Editing a minibinder against a FrmR-family regulator

The target is a DNA-binding transcriptional regulator of the FrmR family from Bacillaceae; the sequence used may be just one domain of the protein.

Target sequence: MKYDDNIKNRMKRIQGQISGVLKMMEEEKDCKDVVTQLSAVKSALDRTSALVVSKNLEACIRQADSDENAEKLINEAVNLLVKSR

The site is mostly helical. It includes a nonpolar stretch made of target A50, L51, L57, I61, I74, V78, L81 and V82, with charged residues such as R10, R13, R47, E58 and R85 around it. The binder is a 93-residue minibinder that meets this surface mainly through its first two helices.

Starting design: GLRYSSADIKKTIDGFNLLAKLEDEDEEDDEDIAEAIADLFAIALMRMVDDDDEEMIRKLEKKEKEAEKLQKKLEKKYGKDGKKAVKLVLAAQ

Nothing here was measured: every structure and outcome is a computed prediction. Each variant is built on the best design so far, the incumbent, and compared with it. Edits always refer to the binder.

1. Y4→F + E31→D. The predicted effect is neutral, and the starting design remains the incumbent. In the binder's N-terminal loop, Y4 has no consistent partner, whereas phenylalanine, lacking the hydroxyl, rests against target I74. On helix 2, E31 lies against target S39 and S43, and the shorter aspartate keeps the charge while shifting to A40 and S43. Binder L2 also reaches target E71. The added nonpolar contact looks reasonable, but the pair brings no net gain.

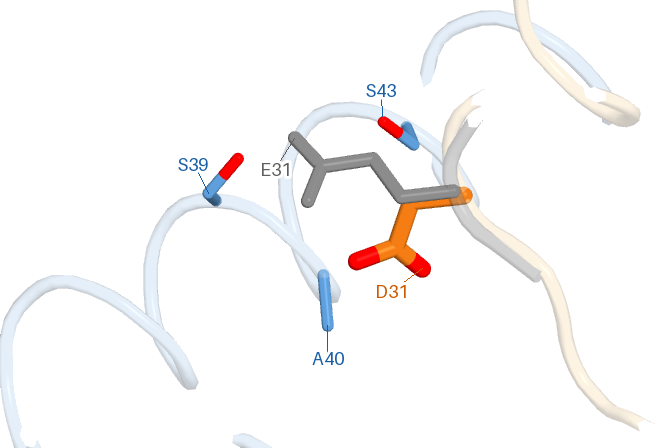
E31→D beside target S39, A40 and S43, with the old side chain gray, the new one orange and the target's residues blue. These views use one predicted model apiece and draw its polar contacts as dashes; only those that persist from model to model count as bonds in the text.

2. S6→K. By the model, this variant is about as likely to bind as the incumbent, so it is not kept. S6, on helix 1, only grazes target I61. Lysine is long enough to lay its carbon chain against I61 and hydrogen bond to the backbone of target A64. Such an exposed, flexible side chain may lose about as much by being pinned down as it gains from the contacts.

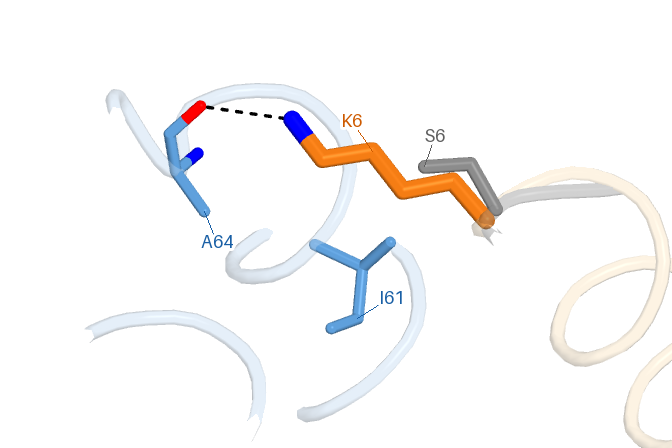
S6→K with target I61 and A64.

3. A20→D. This edit is predicted to be neutral, and the incumbent stays. A20, on helix 1, hydrogen bonds to target R47 through its backbone. Aspartate sits against R47 and forms salt bridges with both it and target R10. An acid is a natural match for these arginines, but charged groups must shed water to pair up, which could explain the lack of benefit.

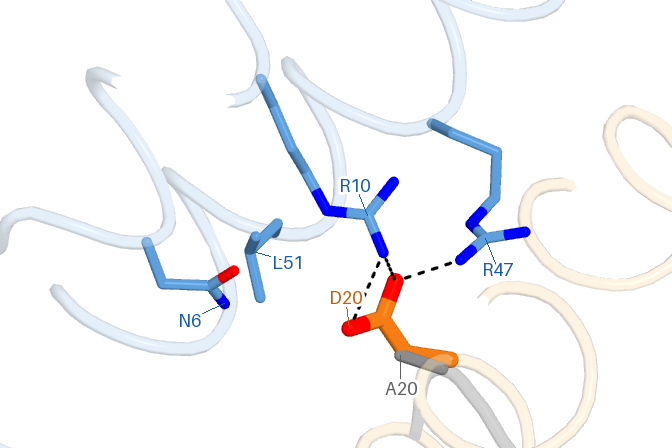
A20→D with target N6, R10, R47 and L51.

4. E31→A. Predicted affinity is essentially unchanged, and the edit is dropped. Trimming this helix 2 glutamate to a methyl group exchanges its contact with target S39 and S43 for a light brush with A40 and S43. Neither the length nor the charge of E31 seems to contribute much overall.

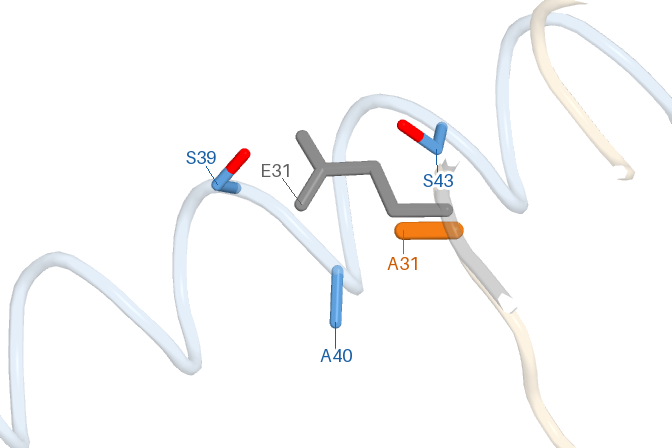
E31→A with target S39, A40 and S43.

5. E23→I + D29→L. The variant ranks worse and is discarded. In the incumbent, E23 on helix 1 lies along target R47 and forms a salt bridge with it, while D29, in the following loop, is only just in reach of target Q17. Both acids become hydrophobic, and the model can no longer place the binder reliably, so there are no new contacts to interpret. The loss of the salt bridge is the natural suspect, although this pair alone cannot show that.

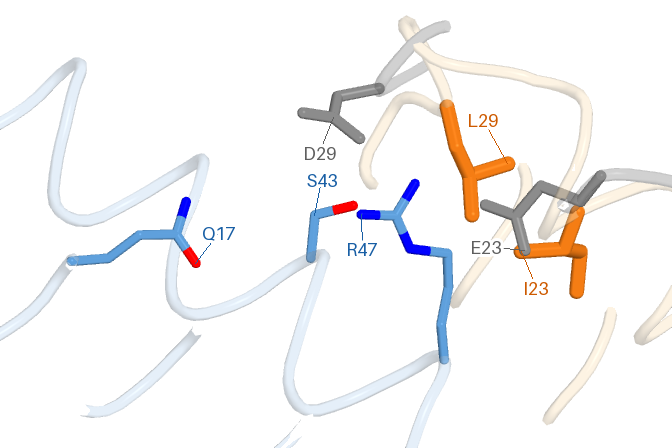
E23→I + D29→L with target Q17, S43 and R47.

6. D29→L. On its own, this edit has no appreciable predicted effect, and it is not carried forward. The loop leucine stays peripheral, much as the aspartate was, skimming target Q17 and R47. That points to E23→I as the damaging part of variant 5, either alone or in combination. Isoleucine cannot answer an arginine's charge as glutamate does.

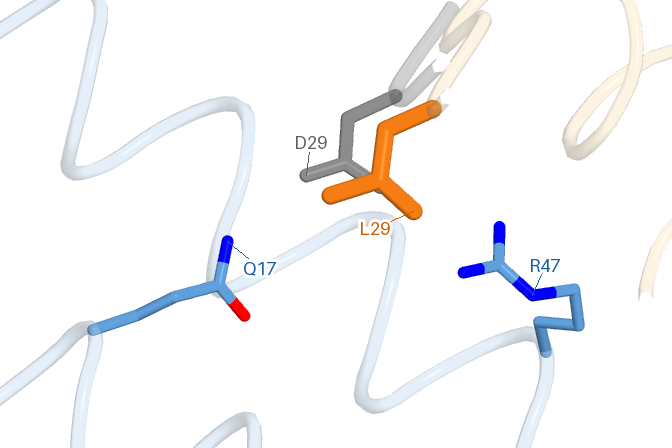
D29→L with target Q17 and R47.

7. D24→E + A34→D. The predicted effect is positive, and this becomes the incumbent. D24, on helix 1, has salt bridges to target R10 and R13; the longer glutamate gives these up and only brushes target N6. On helix 2, A34 hardly reaches target R47, whereas aspartate settles against it. Elsewhere, binder F16 gains contact with R47, L2 meets target E71, and N17 hydrogen bonds to target E58, while E23 stops lying along R47. An acid near R47 makes chemical sense, but the rearrangement is broad and neither edit can be credited separately.

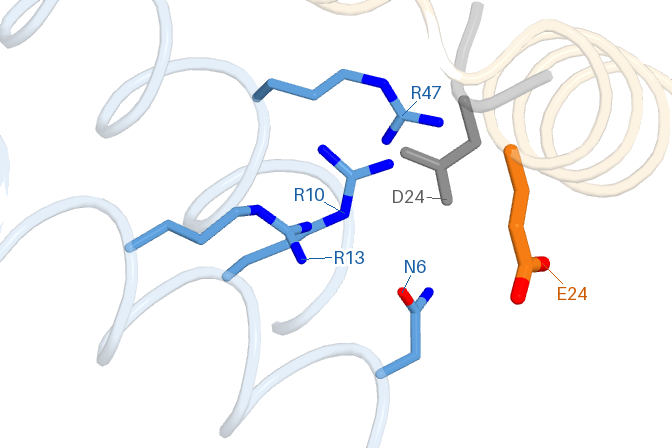
D24→E with target N6, R10, R13 and R47.

8. E31→S. Predicted affinity is higher, so the serine is kept in the new incumbent. The helix 2 glutamate now lies against target A40 and S43, and serine retains only A40. Removing a charge that has no partner, while keeping a small polar group, may suit this spot. However, alanine was neutral here in the earlier background, so the benefit may depend on the hydroxyl or on the newly added D34 a turn away. The contacts do not settle it.

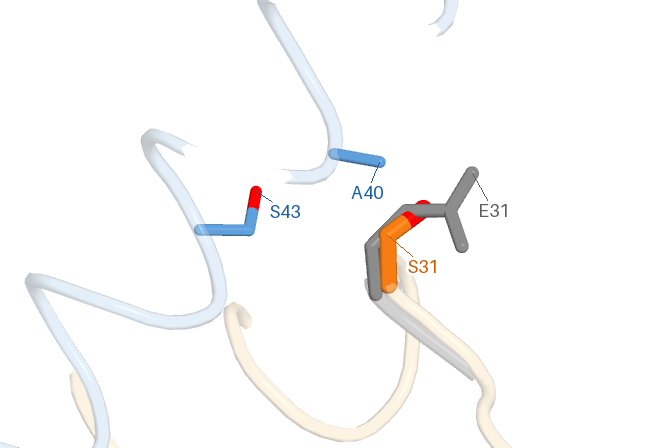
E31→S with target A40 and S43.

9. Y4→L. The model rates this variant more likely to bind, and it takes over as incumbent. The loop tyrosine makes glancing contact with target A70, E71 and I74, and leucine has no lasting contact at all. The gains are on helix 2, where binder D34 meets target A44, F41 meets V53 and M48 meets L57. Meanwhile binder I9 loses target I74, F16 loses L51 and V49 loses N75. The benefit therefore seems indirect: removing the ring may let the helices seat differently. That would fit the lack of gain in variant 1, where phenylalanine kept a ring here.

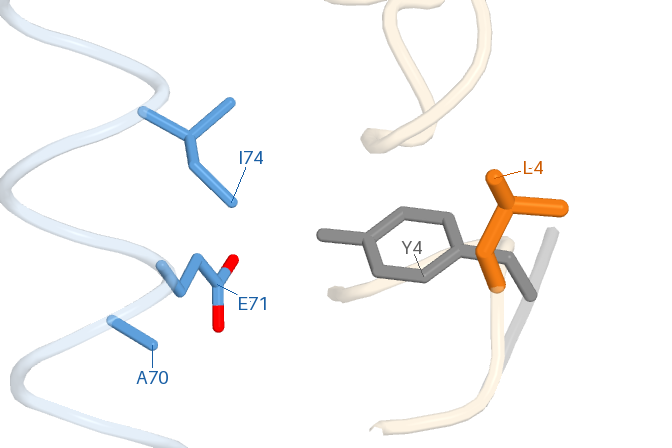
Y4→L with target A70, E71 and I74.

10. N17→W + A38→S. This pair is predicted to be strongly deleterious and is rejected. On helix 1, N17 gives up its hydrogen bond to target E58, and tryptophan spreads across target D4, N6, I7 and L51 while hydrogen bonding to S54. On helix 2, A38 rests against target D46, whereas serine hydrogen bonds to S43 and R47. Binder D29 loses a salt bridge it has in the incumbent to target R13, S31 and D34 lose contact with A40 and S43 respectively, and binder D14 comes close to the like-charged E58. The new contacts apparently come at the price of a shifted fit, though either edit could be responsible.

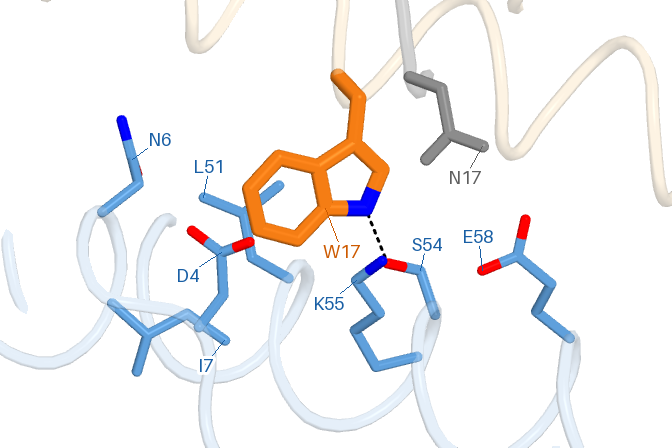
N17→W with target D4, N6, I7, L51, S54, K55 and E58.

11. A38→V. Predicted affinity is much lower, and the incumbent keeps its alanine. Valine leaves target D46 and touches A50 and R85 instead. Binder I9 and F16 regain target I74 and L51, but the hydrogen bonds from binder G1 to E71 and from N17 to E58 disappear, as does the D29 salt bridge to R13. D14 again approaches E58. This single edit suggests that helix 2 has little room at position 38, and that a branched side chain pushes the whole binder out of register.

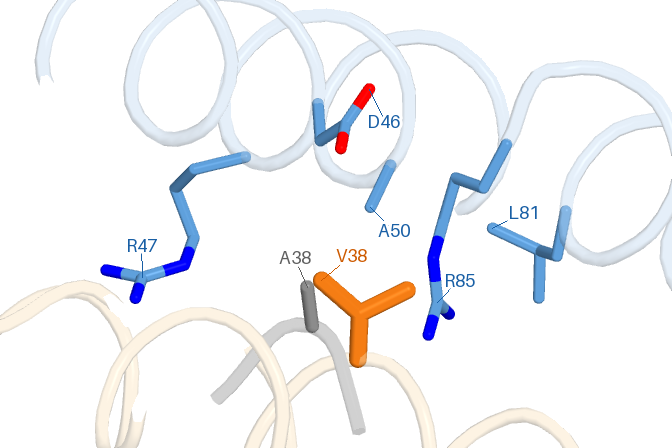
A38→V with target D46, R47, A50, L81 and R85.

12. F41→Y. The variant ranks far worse and is set aside. F41, on helix 2, nests among target A50, V53, S54 and L81, and tyrosine holds on to A50 alone. Binder I9 also loses target I61, M48 loses L57, and E24 loses a hydrogen bond to N6. A new salt bridge from binder D34 to target R47 does not compensate, and binder K63 moves near the like-charged R85. The likely reason is that this largely nonpolar pocket offers neither space nor a good partner for the added hydroxyl.

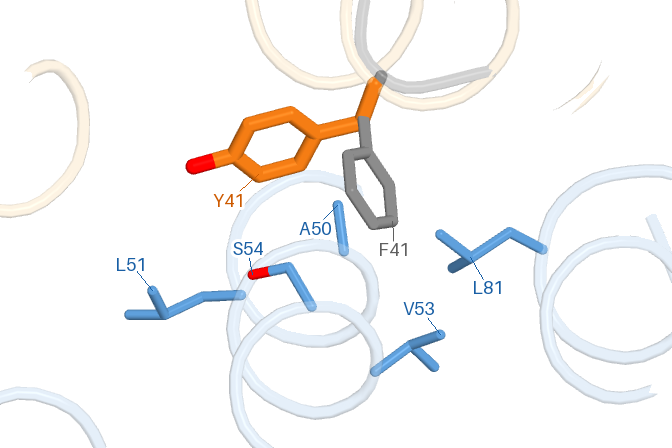
F41→Y with target A50, L51, V53, S54 and L81.

13. K10→E + D14→E. The predicted effect is negative, so both helix 1 edits are dropped. Glutamate at position 10 touches target I61 just as lysine does, but with the opposite charge. D14 forms a salt bridge with target R62 in the incumbent, and E14 finds no steady partner. Binder M48 also loses target L57. The missing salt bridge or the extra negative charge near target E58 could each contribute, and the pair does not separate them.

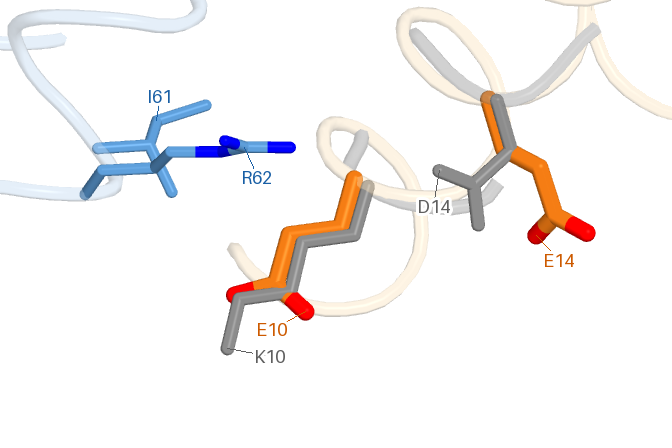
K10→E + D14→E with target I61 and R62.

14. D34→E + I37→Y. By the model, this variant is far less likely to bind, and the incumbent is retained. Both positions are on helix 2. D34 fits against target S43, A44 and R47, while glutamate contacts only R47, though it adds a salt bridge there. Tyrosine lies against R47 as I37 does. Binder D29, S31 and M48 lose target R13, A40 and L57 respectively, and D14 nears E58. The shifts resemble those with A38→V, suggesting that extra bulk on this face displaces the helix, but neither edit is tested alone.

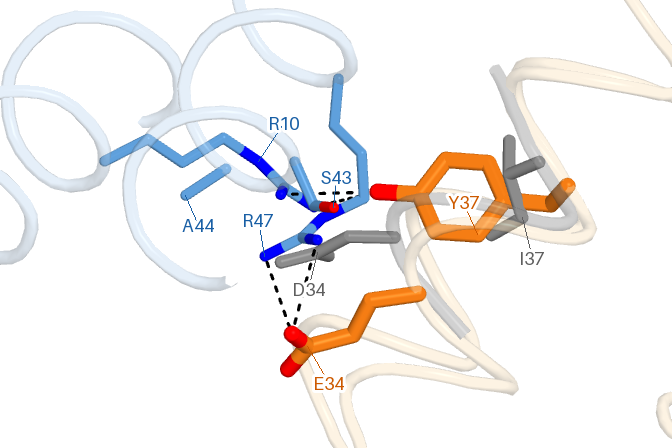
D34→E + I37→Y with target R10, S43, A44 and R47.

15. S6→K + F16→M. These helix 1 edits are predicted to be beneficial, and both enter the new incumbent. Where S6 only grazes target I61, lysine lies against I61 and D67, hydrogen bonds to the backbone of D65 and forms a salt bridge with D67. F16 by now has only faint contact with target R47 and S54, and the more flexible methionine fits against A50 and S54. Binder M48 loses target L57. S6→K was neutral in variant 2, which makes it tempting to credit methionine, but the background has changed and the lysine has different partners. Either or both may help.

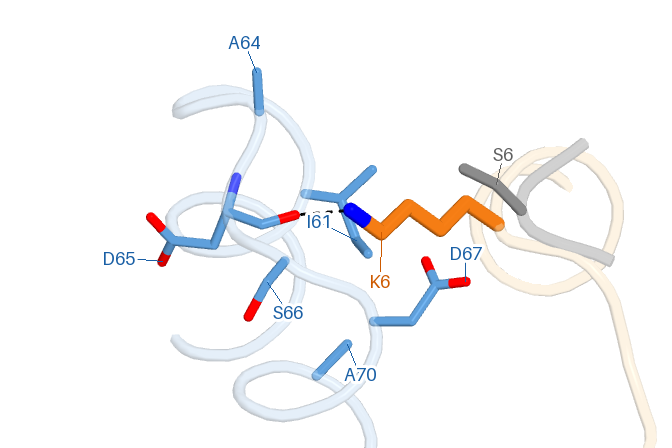
S6→K with target I61, A64, D65, S66, D67 and A70.

16. E23→M + D39→E. The predicted effect is strongly negative, and neither edit is kept. In the incumbent, E23 on helix 1 forms salt bridges with target R10 and R47, and D39 on helix 2 forms one with R85. Methionine removes the first charge and glutamate lengthens the reach of the second, after which the model finds no dependable binding arrangement. This echoes variant 5 and supports an acid at position 23, although D39→E may share the blame.

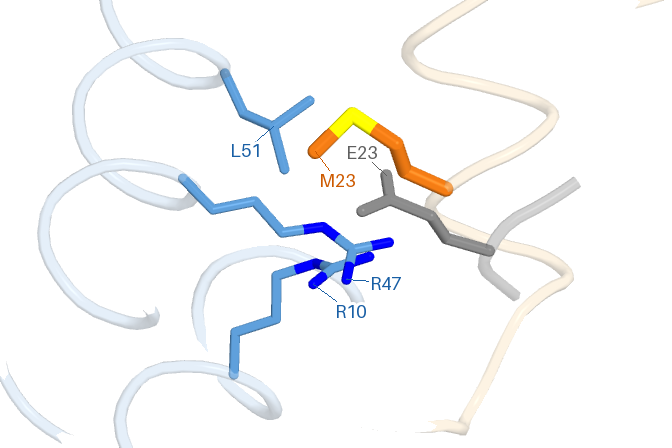
E23→M with target R10, R47 and L51.

The best design overall is variant 15, which carries Y4→L + S6→K + F16→M + D24→E + E31→S + A34→D. It ranks far better than the starting design, and its interface is predicted with confidence.

Final design: GLRLSKADIKKTIDGMNLLAKLEEEDEEDDSDIDEAIADLFAIALMRMVDDDDEEMIRKLEKKEKEAEKLQKKLEKKYGKDGKKAVKLVLAAQ

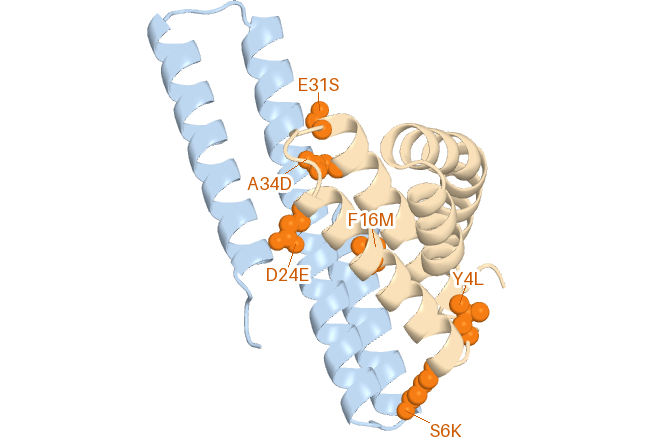
The whole final complex, with the target pale blue, the binder pale orange and the side chains that differ from the start as orange spheres.

For this target, the predictions favor a closely fitted nonpolar core. Binder F41 fills the pocket of target A50, V53, S54 and L81, with M16 alongside on A50 and S54. I9 and I13 cover the surface around target L57 and I61, while L45, M46, M48, V49 and M56 cover the patch running from I74 to V82. Of these, only position 41 is tested by a single edit, and it prefers phenylalanine to tyrosine.

Where helix 2 passes target A40 through R47, the predictions favor compact side chains: serine at binder position 31, aspartate at 34 and alanine at 38, with I37 against R47. At position 4, leucine does better than tyrosine, apparently indirectly. Around the rim, the favored design pairs binder E23 with target R10 and R47, D39 with R85, D51 with K83 and K6 with D67, and N17 hydrogen bonds to E58. The acid at 23 has the most support among these, though only from paired edits.

The changes to avoid, by the model, are a hydroxyl on the ring at 41, a branched side chain at 38 and, less certainly, a hydrophobic residue at 23 or added bulk at 17, 34 and 37. An extra salt bridge or a larger contact patch is not enough to raise predicted affinity here, especially when it disturbs how the helices sit.